# Designing a minibinder for a Cytophagales acylphosphatase

The target was an acylphosphatase from Cytophagales: MNRRIKVHGKVQGIFFRKNTQQKALELGLYGWVKNEEDGTVSVEIEGELHSILAMQSWLRLGPPNSEVENIEISQGQDQGYNDFLILQ

The starting minibinder was: MNERELNRLFKKAVKELFENAGKSKKEKLKIAKKYVKEFDEGYKKDKDKVSKENVIAAIEPLLFVATGKAYEIEEKGYEEFIEKLPELDVQ

Binding was never measured; all structures and outcomes here are computed predictions.

## Polar contacts on helices 1 and 3

The first trial combined p.Asn7Thr and p.Glu60Ile in the binder, and its predicted hold on the target became far looser. Binder Asn7 had hydrogen-bonded to the target backbone at Arg60, Val68 and Glu69, while binder Glu60 had formed a salt bridge with target Arg3. The variant could not be placed reliably, and either replacement may have been responsible.

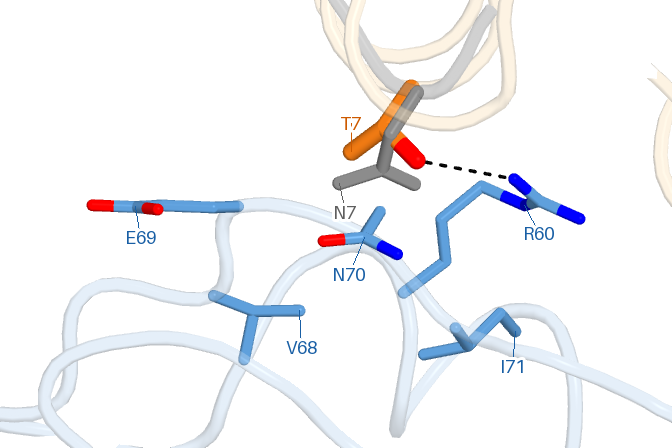
The p.Asn7Thr site, with the old side chain gray, the new one orange, and target residues including Arg60, Val68 and Glu69 blue. Here and below, any dashes link polar atoms that lie close in one sampled model; the text goes by what most predictions agree on, which may be fewer bonds.

## Helix 3 and the target strand

Following p.Ala57Val, the modelled complex was much less stable. Like alanine, valine touched target Ile73 and made a backbone hydrogen bond to target Gln56, but binder Asn7 lost its bond to the backbone of target Arg60. A branched side chain may have been too bulky here.

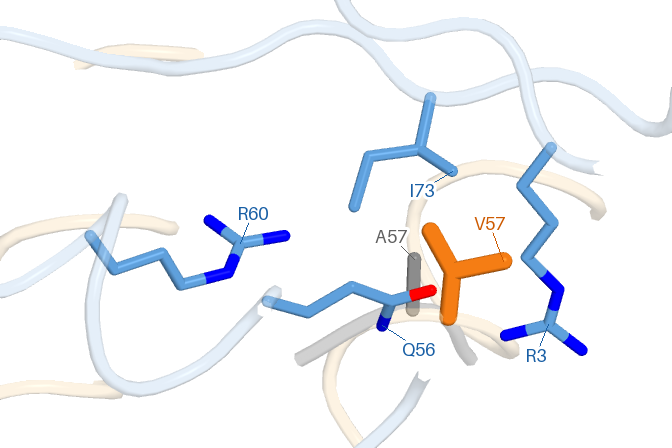
Replacement p.Ala57Val among target Gln56, Arg60 and Ile73.

Compared with the baseline, still the starting design, the binder carrying p.Glu53Phe showed a large gain in predicted affinity. Glutamate had touched target Ser74 and hydrogen-bonded to the backbone of target Gln75. The ring lay along target Ile73, Ser74 and Gln75, probably burying more of that strand. This variant became the baseline.

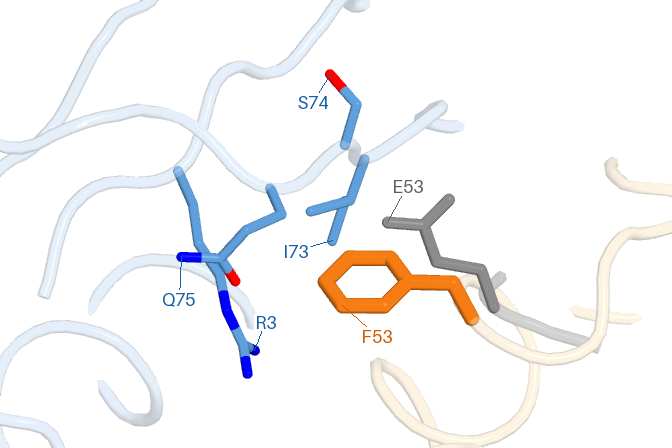
Replacement p.Glu53Phe beside target Ile73, Ser74 and Gln75.

Together, p.Val14Leu and p.Ala57Leu were predicted to leave the binder attached far less tightly. Binder Leu14 made fuller contact with target Leu61, and binder Leu57 reached target Arg3, but binder Lys11 lost touch with target Leu61. Crowding at position 57 would fit the earlier valine result.

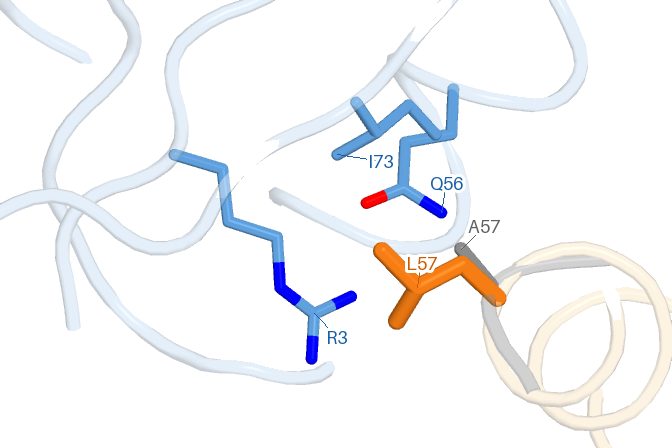
Replacement p.Ala57Leu with target Arg3, Gln56 and Ile73.

## The edges of the interface and helix 3

In the variant with p.Glu3Asp and p.Glu72Tyr, the modelled interaction was essentially preserved. Binder Asp3 still sat near the like charge of target Glu72. In the binder's loop, Tyr72 met target Met1 and Leu49 as glutamate had. Neither replacement was kept.

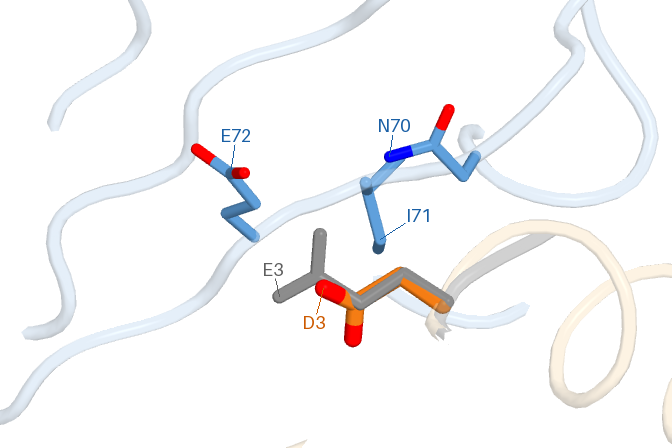
Replacement p.Glu3Asp near target Asn70, Ile71 and Glu72.

After p.Phe53Glu and p.Asn54Asp, predicted affinity was far lower. The baseline had laid Phe53 along the target strand and hydrogen-bonded its Asn54 to the backbone of target Ile73. No dependable arrangement emerged for the variant, so the contacts of the two acidic side chains were unknown.

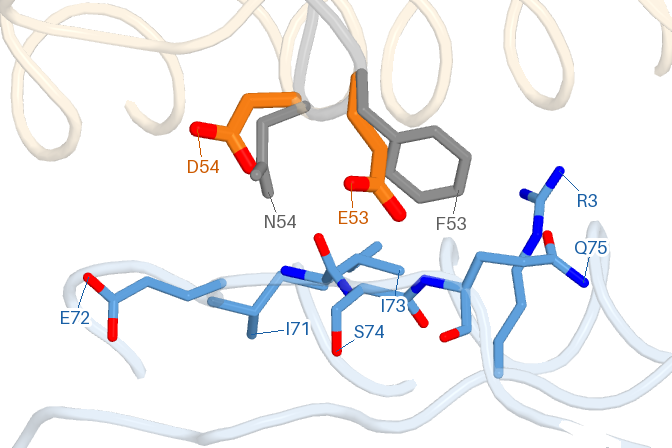
Replacements p.Phe53Glu and p.Asn54Asp, overlaid on the baseline's pose, beside target Arg3 and Ile71 through Gln75.

The next replacement was p.Lys76Gly, and the computed hold was neither clearly tighter nor looser. This position on binder helix 4 made no lasting contact with the target as either residue. The baseline kept lysine.

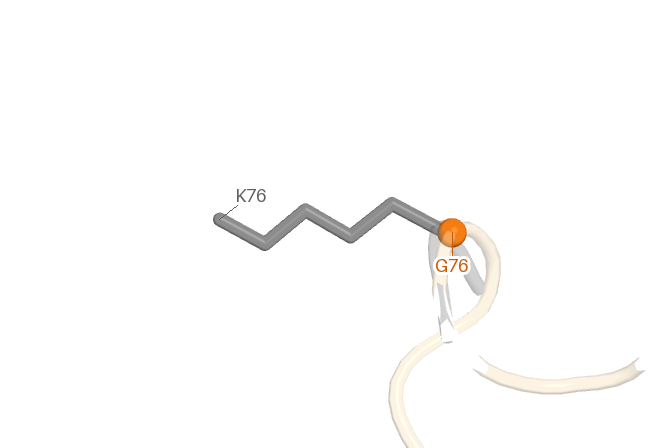
Replacement p.Lys76Gly, with no target residue near enough to draw.

Following p.Asn54Asp and p.Pro61His, the predicted complex was much less stable. Binder Asp54 lost the hydrogen bond to the backbone of target Ile73, perhaps because aspartate lacks asparagine's donor group. Binder His61 exchanged proline's contact with target Leu53 for contact with target Gln56 and a hydrogen bond to target Ser57. The two effects could not be separated.

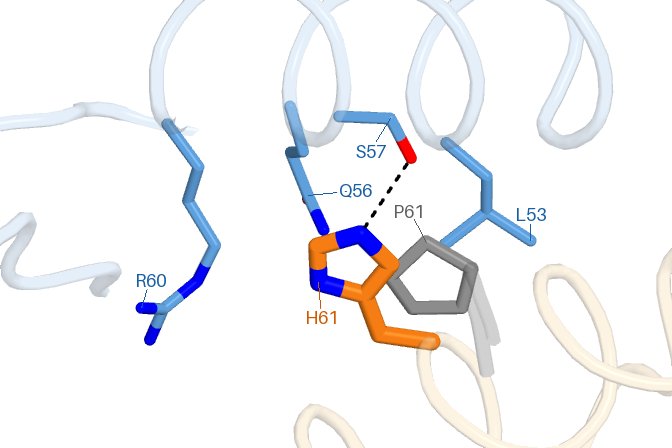
Replacement p.Pro61His among target Leu53, Gln56 and Ser57.

## Helix 1 and the loop

Relative to the baseline, the binder carrying p.Arg4Lys showed no real change in predicted affinity. Lysine maintained the salt bridge to target Glu69 and the contact with target Asn70, suggesting that either positive side chain could serve. Arginine stayed.

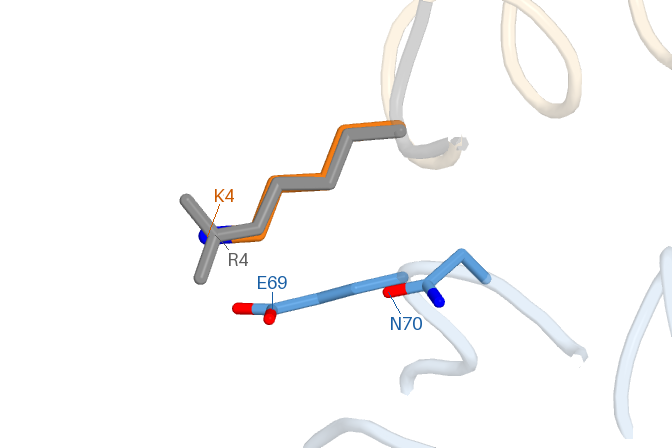
Replacement p.Arg4Lys beside target Glu69 and Asn70.

The pairing of p.Glu3Asn and p.Ala70Tyr was predicted to leave binding much weaker. Binder Asn3 still touched target Asn70. In the loop, alanine had rested against target Leu49 and His50, whereas tyrosine reached only the histidine. Binder Phe64 also lost contact with target His50 and Leu53, so the new ring may have pushed this region away.

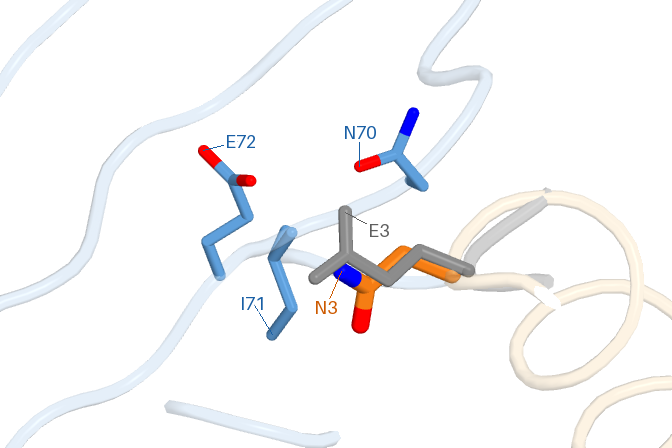
Replacement p.Glu3Asn near target Asn70, Ile71 and Glu72.

In the p.Glu72Met variant, the computed interaction was about as strong as before. Methionine touched target Met1 and Leu49, just as glutamate and tyrosine had, so this loop position seemed indifferent to charge. It was not carried forward.

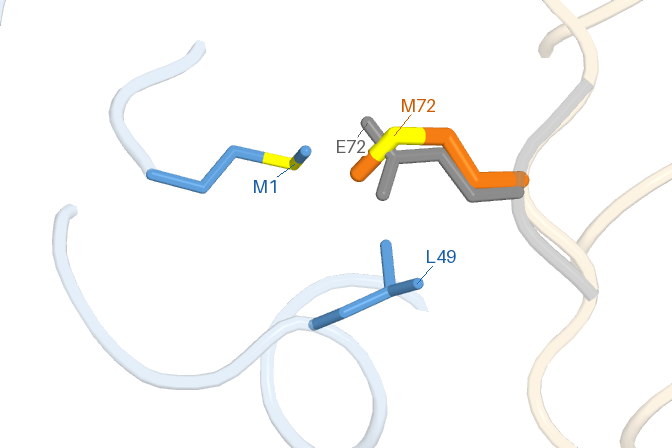
Replacement p.Glu72Met with target Met1 and Leu49.

## Facing the target helix

After p.Ala57Thr and p.Pro61Met, expected affinity was far lower. Binder Met61 spread across target Leu53, Gln56, Ser57 and Arg60, but binder Thr57 only grazed the target, and the salt bridge from binder Glu60 to target Arg3 disappeared. The larger side chains may have wedged helix 3 out of position.

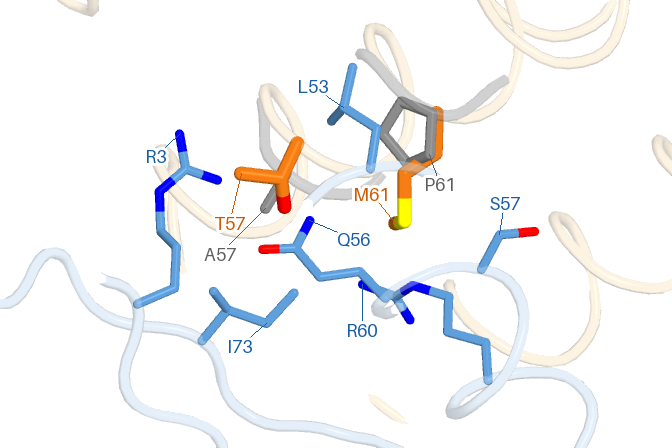
Replacements p.Pro61Met and p.Ala57Thr among target Arg3, Leu53, Gln56, Ser57, Arg60 and Ile73.

With p.Phe64Ser, the predicted hold was looser. The ring had leaned against target His50 and Leu53, which serine scarcely reached. This patch probably needed a larger, more hydrophobic partner.

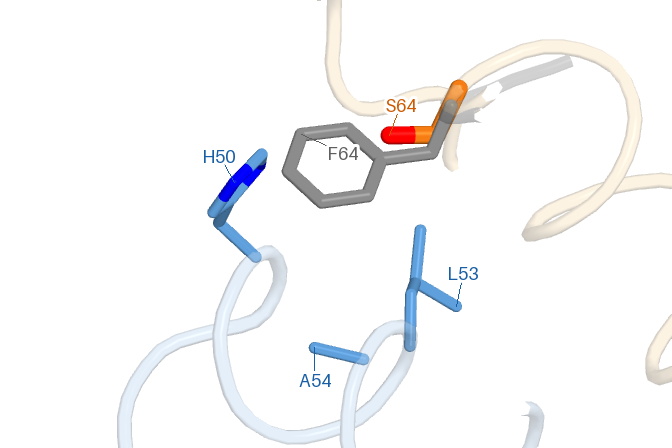
Replacement p.Phe64Ser facing target His50, Leu53 and Ala54.

Following p.Phe10Tyr and p.Phe64Tyr, the modelled complex was more stable. On binder helix 1, Tyr10 kept the ring's contacts with target Ser57 and Arg60 and added a hydrogen bond to that serine. Binder Tyr64 covered target Ala54 as well as His50 and Leu53. Either could have supplied the gain, and both entered the baseline.

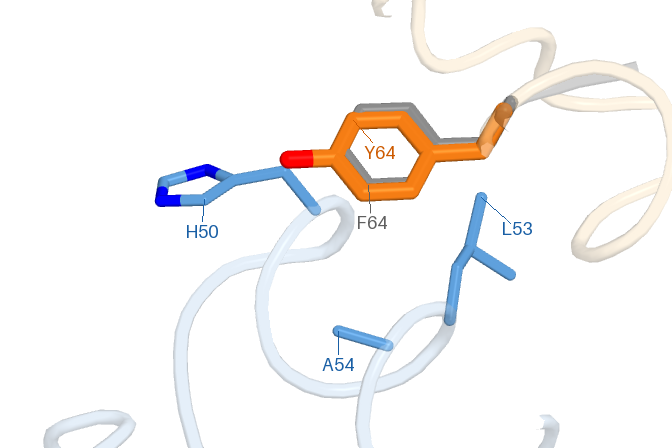
Replacement p.Phe64Tyr facing target His50, Leu53 and Ala54.

## Helix 3 between the target's strands and helix

Against this baseline, the binder carrying p.Ala57Ile and p.Ala70Val showed a loss of predicted affinity. Both residues kept alanine's contacts, and the valine also reached target Leu53. However, binder Phe53 slipped off target Gln75, and binder Asn54 lost its bond to the backbone of target Ile73, again suggesting that added bulk disturbed neighbouring contacts.

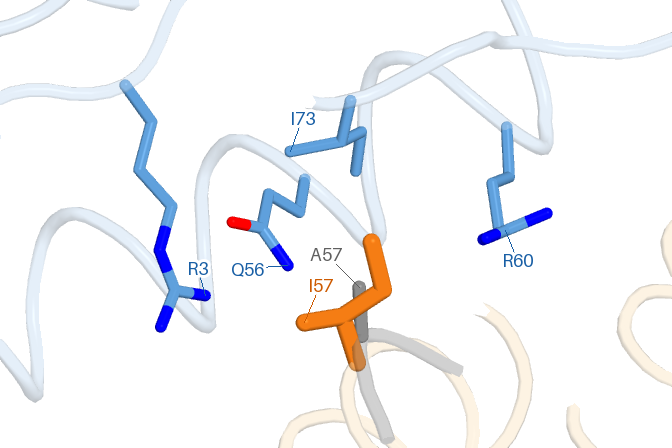
Replacement p.Ala57Ile among target Gln56, Arg60 and Ile73.

Combining p.Phe53Glu and p.Glu60Gln was predicted to leave the binder less tightly bound. Binder Glu53 hydrogen-bonded to the backbone of target Gln75 but gave up the ring's broad contact with the strand. Binder Gln60 still touched target Leu53 but, being neutral, could not form the salt bridge with target Arg3. Both losses plausibly mattered.

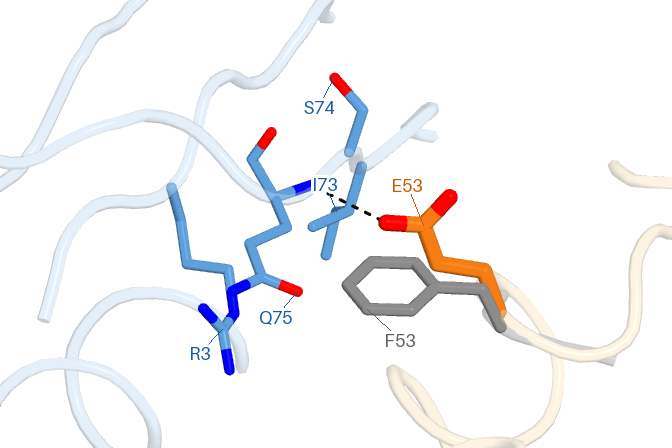
Replacement p.Phe53Glu beside target Ile73, Ser74 and Gln75.

In the p.Pro61Trp variant, the modelled interaction was greatly weakened. Tryptophan extended beyond target Leu53 to Ala54 and Ser57, hydrogen-bonding to the latter. Meanwhile, binder helix 1 lost contacts, including the bond from its Asn7 to the backbone of target Arg60. Accommodating the large ring may have shifted the whole binder.

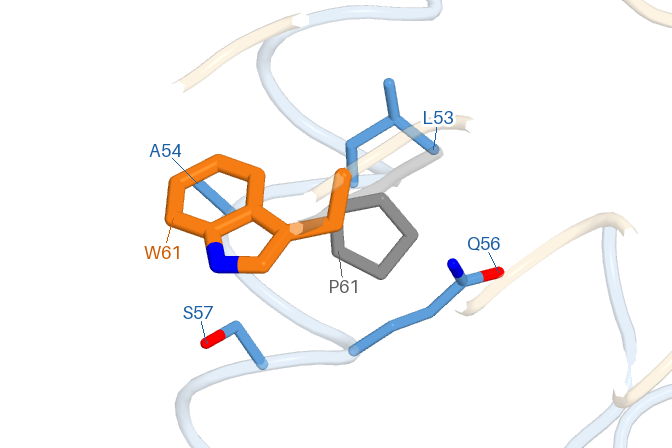
Replacement p.Pro61Trp among target Leu53, Ala54, Gln56 and Ser57.

After p.Glu3Ala and p.Pro61Ser, predicted affinity was higher. Binder Ala3 kept contact with target Asn70 and removed a negative charge near target Glu72. Binder Ser61 hydrogen-bonded to target Gln56 and the backbone of target Leu53, adding polar links without bulk. Binder Asn54 also switched its hydrogen bonding from target Ile73 to target Ile71 and Arg60. Neither replacement was tested alone, and both were kept.

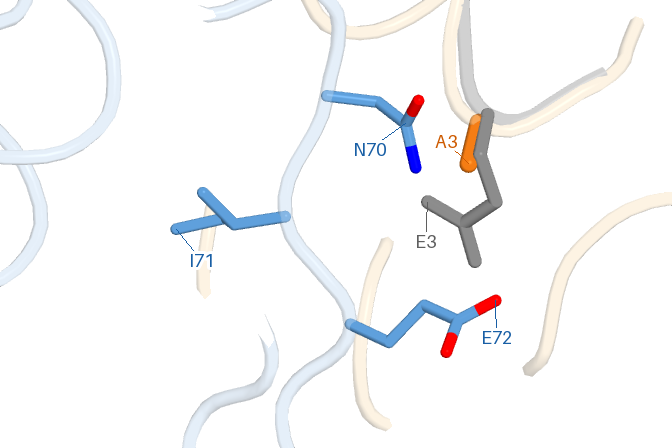
Replacement p.Glu3Ala near target Asn70, Ile71 and Glu72.

## The whole interface

The best design carried p.Glu3Ala, p.Phe10Tyr, p.Glu53Phe, p.Pro61Ser and p.Phe64Tyr, and was predicted to bind far better than the start: MNARELNRLYKKAVKELFENAGKSKKEKLKIAKKYVKEFDEGYKKDKDKVSKFNVIAAIESLLYVATGKAYEIEEKGYEEFIEKLPELDVQ

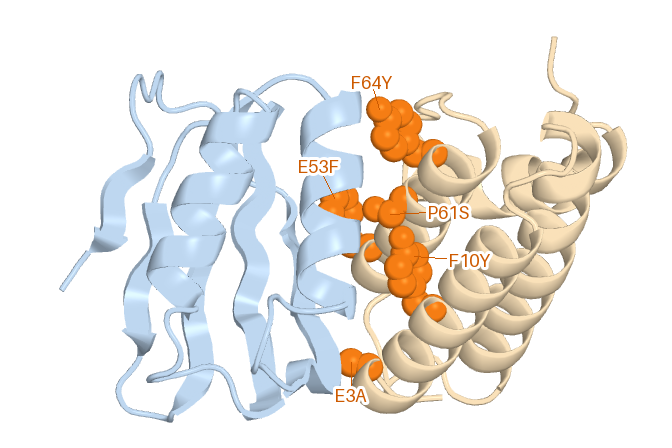
The final complex, with the target pale blue, the binder pale orange, and side chains that differ from the start as orange spheres.

The predictions favored aromatic side chains on the binder's contact face. The clearest case was Phe53, lying along target Ile73 to Gln75. A ring at position 64 suited target His50 and Leu53, and tyrosines at 10 and 64 were favored as a pair. The best design also retained Asn7 and Asn54 for hydrogen bonds to the target backbone, and Glu60 opposite target Arg3. Replacing these fared poorly, though always alongside another replacement.

Between the rings and in the loop, the predictions favored small binder residues: alanine at 57, serine at 61 (tested with alanine at 3) and, less certainly, alanine at 70. Binder positions 4, 72 and 76 tolerated what was tried. The changes to avoid were removing the rings at 53 or 64 and adding bulk at 57 or 61, where every larger side chain accompanied weaker predicted binding, even when it touched more of the target.